# Side-chain swaps in a nanobody against a bacterial DUF1330 protein

The starting design was a 112-residue nanobody (VHH) modeled against a bacterial DUF1330 domain-containing protein.

Target sequence: MKSYVLGLLYMDNWDWYEKYYPATAKLIDEHGGKYLASGVKPDMKEGNEQPSAYVLLEFPDLASAQNWYQDPKYQSLKDLRMTGGRSEIYIIPGGV

Starting nanobody: EVQLVESGGGLVQAGGSLRLSCVASGIPIEKNYIAWYRQPPGNERDWVATIIDDSTRYADSVKGRFTVSRDNAKNTLYLQMNSLEPEDTATYYCWDNSNRIWGQGTLVTVSS

Predicted complex (target, then binder):
């Protein structure tokens, strides 16, 4: 059963991005994940706080998504991302 | 289908200038993470410049000489390269991080 990660980013700066993205993409791949969608300023249809950016990841199961987020290698990358602003990160179990 | 097509490369004398273009199709480039990379002969691809939303960033080796910009109406990313040096010789690639696609590249050769 696939699992998903939704990230909504509210950024003041992007100084962290070039160090963050290649290492994070590699780590996601090592945990069997892949990018489904990402970009800037998603078209907000409802709500009142515009995200700066978004990411949607897919993992083969919930355990893989959890293992990725808890990976010691990810903790410093997470800290780096947080220097740019705040994020809302959700791990979503698949299946309806 | 998302595609990136670079152009504007060529042979130029040291101290000269070139402007590279990257025409995107299939998605608006202002909604994506778009960057320039370059691959010198026999070397790995190196980051050059990025535009995310309205924020621009540059590698130290090109700062002050290169300018990245975007024309949303033409769905085109530009790299203006001034004061070119032989060390700038490389194949230049446009990279769309959102779709994880490279362009085919455009060769820039800077002769002394």

Residues are numbered sequentially along each chain, not by an antibody scheme. Every structure and binding outcome described here was computed, and none was measured.

The nanobody sat across a target helix and neighboring strands. In CDR1, its K31 hydrogen-bonded to the backbone of target V40 and K41, while Y33 lay against target W14, Y17 and S38 to V40. Framework W47 and CDR2 T50 met target E18. Further along CDR2, I52 rested on target W14 and Y17, and D53 and R57 formed salt bridges. In CDR3, N97 engaged target Y17 and Y21, S98 bonded to the target backbone at S38, and R100 leaned on target Y35.

Each step applied one or more swaps to the nanobody and was compared with the running best, initially this design.

## K31→W/T50→I

Binder K31 had bonded to the backbone of target V40 and K41, and T50 to target E18. When K31→W/T50→I was modeled, the complex was severely destabilized. No reliable pose emerged. The bulky indole may have disturbed the backbone pairing, and isoleucine has no hydroxyl to offer E18, but the two effects could not be separated.

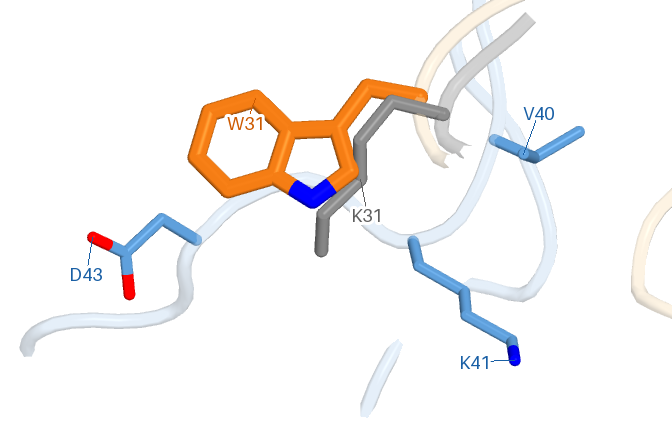
K31→W beside target V40, K41 and D43, with the old side chain in gray, the new one in orange and target residues in blue. Each close-up shows one of several predicted models, with close polar atoms joined by dashes; the description keeps to bonds found in a majority of the models.

## E30→L/N32→M

Binder E30 and N32 had only grazed target V40. Introduced together, the two swaps impaired predicted binding. The hydrophobic replacements still barely reached V40. Binder Y33 traded its contact with target S38 for one with A53, and binder D53 stopped packing against target K41. The loop may have shifted without burying either new side chain.

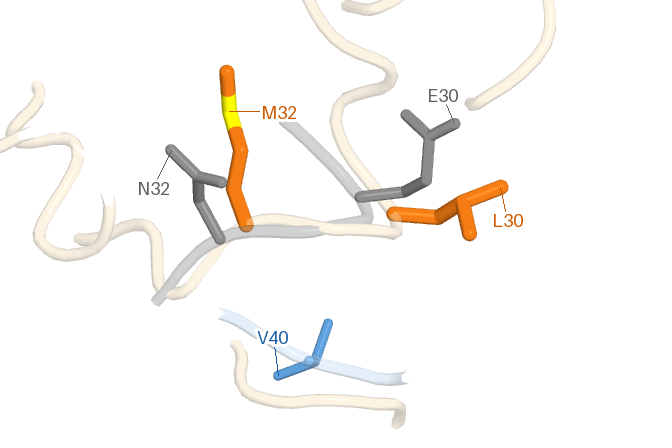
E30→L/N32→M near target V40.

## I52→V

Binder I52 had rested on target W14 and Y17. With I52→V, the nanobody ended up a weaker predicted binder. Valine kept W14 but lost Y17, and binder R100 left target Y35. Binder D53 gained contact with target W14, and D54 a salt bridge to target K41, apparently without compensating. Valine, one carbon shorter, probably could not span both aromatic rings.

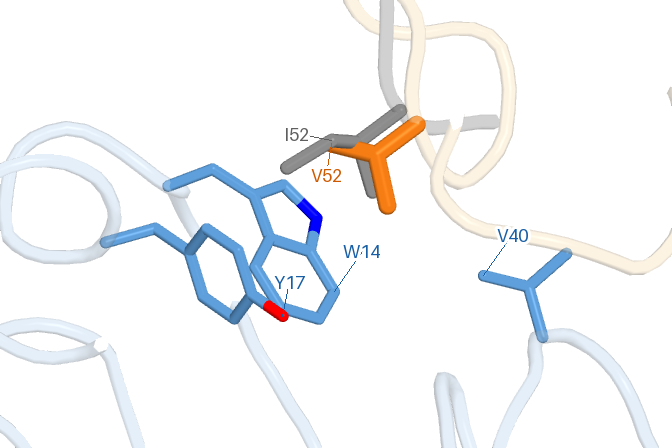
I52→V with target W14, Y17 and V40.

## S55→G/R57→V

Binder S55 had brushed target W14. R57 had packed along target W14, D15 and E18, forming salt bridges to both acids and a hydrogen bond to the D15 backbone. The S55→G/R57→V change seemed to hurt modeled binding badly, and left no dependable structure to inspect. Glycine may have loosened CDR2, or valine may have covered too little of W14; neither was tested alone.

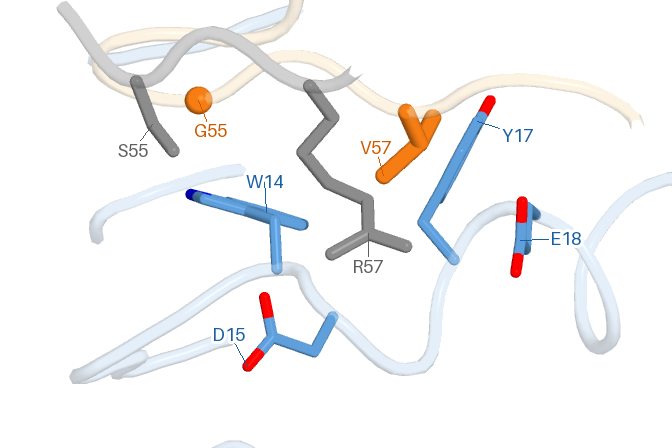
S55→G/R57→V with target W14, D15, Y17 and E18.

## Y33→R/R57→K

Binder Y33 had covered target W14, Y17, S38, G39 and V40, while R57 paired with target D15 and E18. When Y33→R/R57→K was introduced, the predicted complex was far weaker, and the nanobody could not be placed with confidence. Lysine preserved the charge at 57, so burying arginine in a largely nonpolar patch was the likelier problem, although the pairing left this unproven.

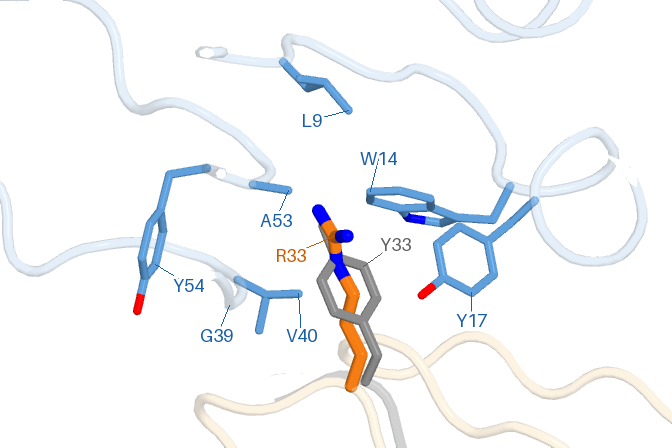
Y33→R amid target L9, W14, Y17, G39, V40, A53 and Y54.

## Y33→L

Leucine alone replaced the binder tyrosine that had stretched from target W14 and Y17 to S38, G39 and V40. The prediction flagged Y33→L as probably indistinguishable from the running best, and it was not kept. Leucine retained Y17, G39 and V40 but gave up W14 and S38. The position evidently needed neither a ring nor a hydroxyl.

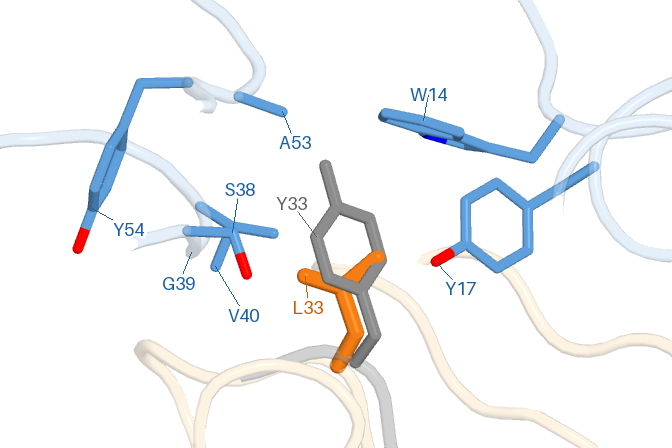
Y33→L amid target W14, Y17, S38, G39, V40, A53 and Y54.

## S98→N

Binder S98 had hydrogen-bonded to the backbone of target S38. When S98→N was modeled, the complex was destabilized, and its pose was too uncertain to interpret. Asparagine can also form hydrogen bonds, but its larger amide may not have fitted where the short serine hydroxyl met the strand.

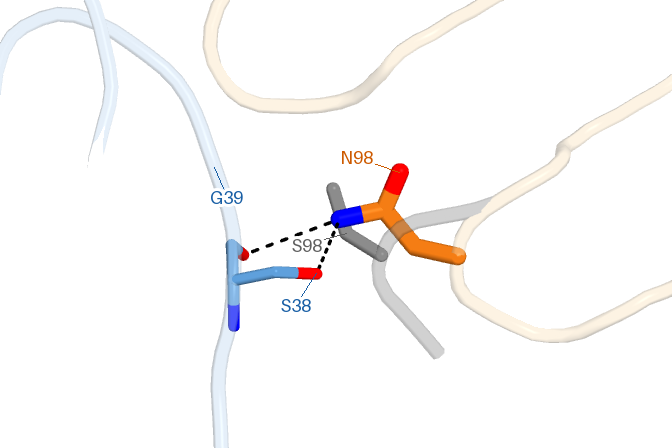
S98→N beside target S38 and G39.

## Y33→I

Binder Y33, still spread over target W14, Y17 and S38 to V40, was exchanged for isoleucine. In this nanobody, Y33→I improved predicted binding and became the running best. Isoleucine packed only against Y17 and V40, so broader contact could not explain the gain. Its compact, β-branched shape may have fitted between them better than tyrosine or leucine, or steadied the binder's own strand.

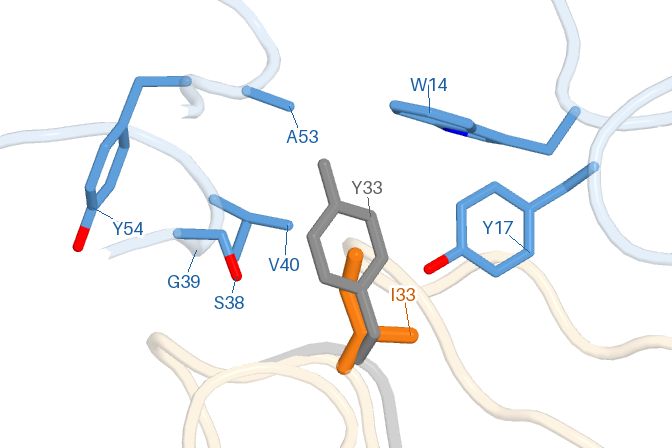
Y33→I amid target W14, Y17, S38, G39, V40, A53 and Y54.

## N97→M

Binder N97 had hydrogen-bonded to target Y17 and Y21 and lain against Y21. With N97→M, the nanobody was expected to bind about as well as before, so asparagine stayed. Methionine packed on both tyrosines, and its backbone bonded to Y21. Nonpolar contact apparently offset the lost side-chain hydrogen bonds.

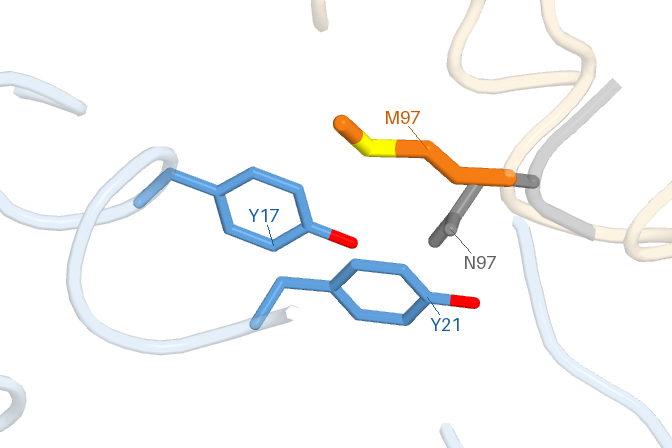
N97→M with target Y17 and Y21.

## N97→Q

Glutamine lengthened the binder amide that had bonded to target Y17 and Y21. The N97→Q change seemed to do nothing to predicted binding and was set aside. Q97 kept the bond to Y17, lost that to Y21 and packed on both rings. As with methionine, the tyrosines appeared to accept packing in exchange for hydrogen bonding.

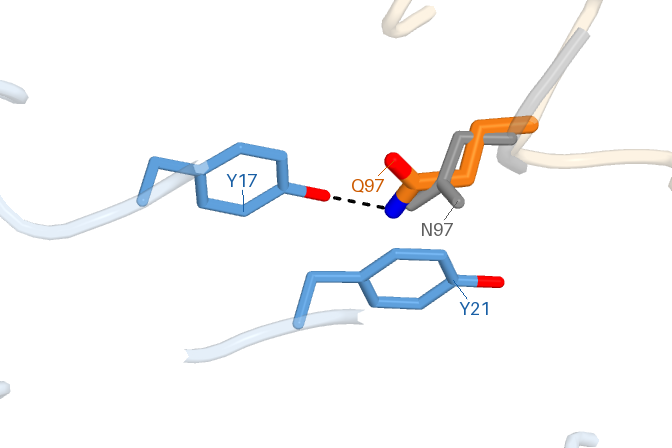
N97→Q with target Y17 and Y21.

## S98→F

Phenylalanine replaced the binder serine that had bonded to the backbone of target S38. When S98→F was introduced, the modeled complex was weaker. The ring lay along target L36, A37 and S38, but the hydrogen bond was gone. Binder N97 now bonded to target Y21 through its backbone instead of its side chain, and R100 lost target Y35. The added bulk probably displaced CDR3 while leaving a backbone polar group unpaired.

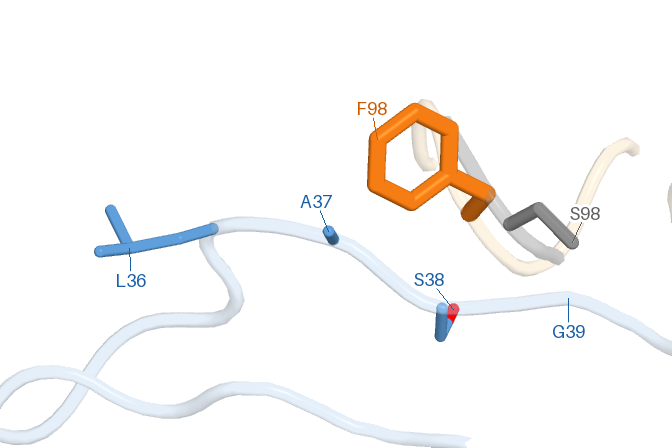
S98→F along target L36, A37, S38 and G39.

## I33→L/S55→N

Binder I33 had packed on target Y17 and V40, and S55 had scarcely reached target W14. The prediction marked I33→L/S55→N as probably looser than the running best. Leucine added contact with target G39, and asparagine settled against W14. Since leucine had earlier only matched tyrosine, giving up isoleucine could account for the decline, leaving the effect of S55→N unresolved.

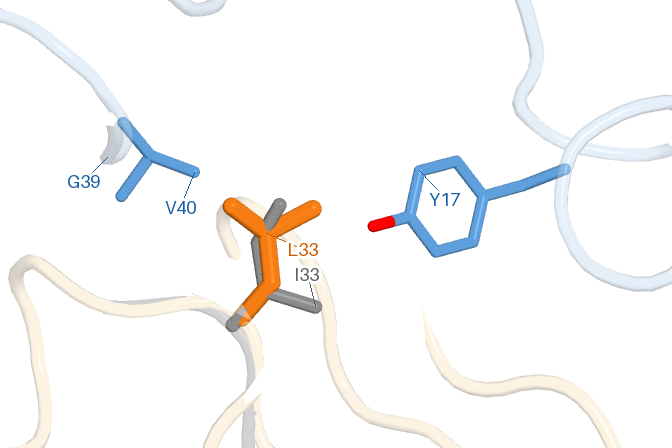
I33→L with target Y17, G39 and V40.

## R57→I

In the running best, binder R57 had packed on target W14, D15 and E18 and formed salt bridges to both acids. When R57→I was modeled, the complex was stabilized, and the swap was carried forward. Isoleucine touched only W14. Exposed salt bridges often yield little once desolvation and side-chain ordering are paid for, so a compact hydrophobe on the indole may have served better. The earlier R57→V design differed in having a shorter side chain, glycine at 55 and tyrosine at 33, any of which might explain the contrast.

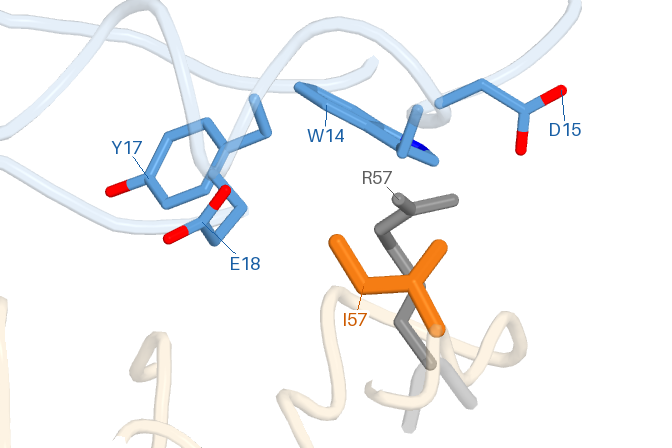
R57→I with target W14, D15, Y17 and E18.

## N32→H/W95→M

Binder N32 had made only glancing contact with target V40, as had W95 with target Y21. Introduced into this nanobody, N32→H/W95→M improved predicted binding and became the running best. Both new residues remained marginal to the interface, but their surroundings changed. Binder S98 gained a bond from its own backbone to target S38, R100 traded a hydrogen bond to target Y21 for a salt bridge to target D29, and N97 switched to bonding Y21 through its backbone. Binder D54 lost a salt bridge to target K41. The benefit was probably indirect, through a resettled CDR3, and could not be assigned to either swap.

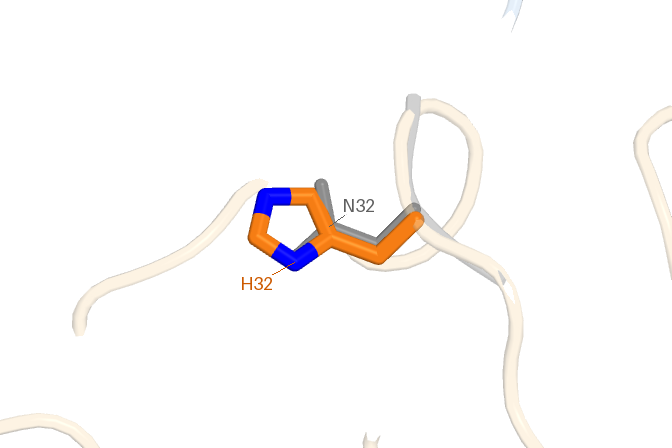
N32→H, with no target residue close enough to be drawn.

## I52→L/S98→L

Binder I52 had lain on target W14 and Y17, and S98 had held target S38 through both backbone and side chain. With I52→L/S98→L, the nanobody ended up binding worse in the model. L52 kept both aromatic contacts, whereas L98 packed on target A37 and S38 without hydrogen bonding. Binder R100 lost target Y35, although D54 regained its salt bridge to target K41. Earlier results made position 98 the likelier cause, without clearing I52→L.

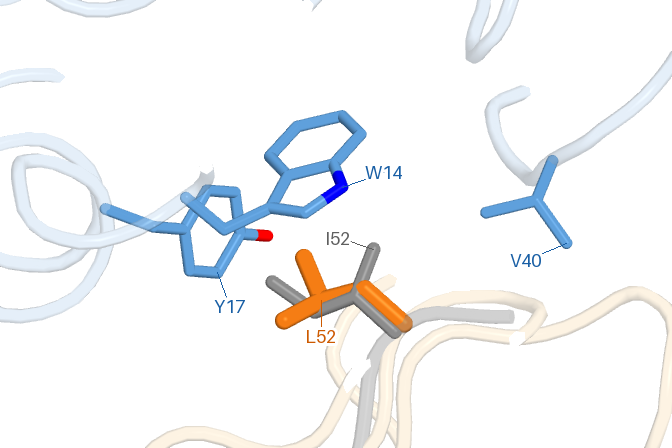
I52→L with target W14, Y17 and V40.

## S98→Q

Glutamine placed a longer polar side chain where binder S98 had hydrogen-bonded to target S38. The S98→Q change seemed to hurt predicted binding severely. Q98 merely rested against S38. Binder R100 lost both target D29 and Y35, and W47 lost a hydrogen bond to target E18. Polarity alone evidently did not suffice, and the extra length probably pushed CDR3 away from the strand.

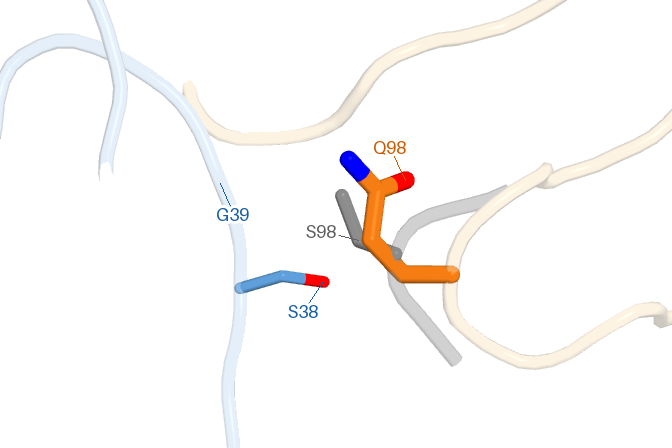
S98→Q beside target S38 and G39.

## The resulting design and the target's preferences

The best design overall carried N32→H/Y33→I/R57→I/W95→M. It had a confidently modeled interface and was predicted to bind far better than the starting nanobody.

Final nanobody: EVQLVESGGGLVQAGGSLRLSCVASGIPIEKHIIAWYRQPPGNERDWVATIIDDSTIYADSVKGRFTVSRDNAKNTLYLQMNSLEPEDTATYYCMDNSNRIWGQGTLVTVSS

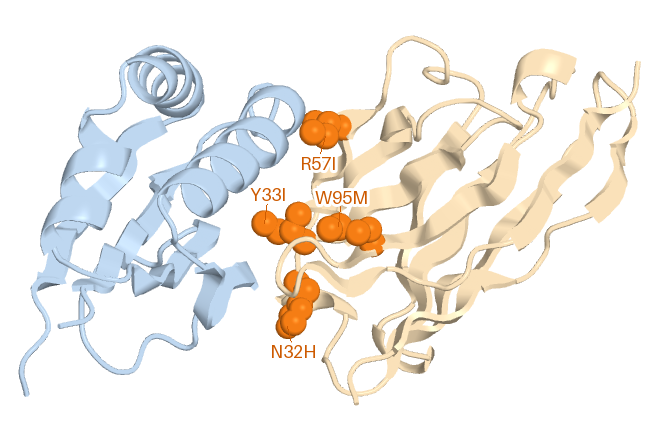
The whole final complex, with the target in pale blue, the nanobody in pale orange and side chains that differ from the start as orange spheres.

The predictions favored compact hydrophobic side chains over target W14, Y17 and V40. Isoleucine did best at binder position 33, against Y17 and V40, and at 52, where it spanned W14 and Y17. At 57 it outperformed arginine despite the lost salt bridges.

Along the target's strand from S38 to V40, the predictions favored close backbone hydrogen bonding, supplied by binder K31 and S98. Every replacement tried at 98 was larger than serine and fared worse. Position 97 was more tolerant, with asparagine, glutamine and methionine about equal against target Y17 and Y21. Binder W47 on target E18, D53 on K41, and R100 on D29 and Y35 completed the interface, though none was tested directly. Histidine at 32 and methionine at 95 were supported only as a pair.

The predictions argued against enlarging position 98, shortening 52 or making both 30 and 32 hydrophobic. Arginine at 33, glycine at 55, tryptophan at 31 and isoleucine at 50 also warranted caution, although each was tried only in combination. Throughout, a close fit appeared to matter more than the breadth of contact.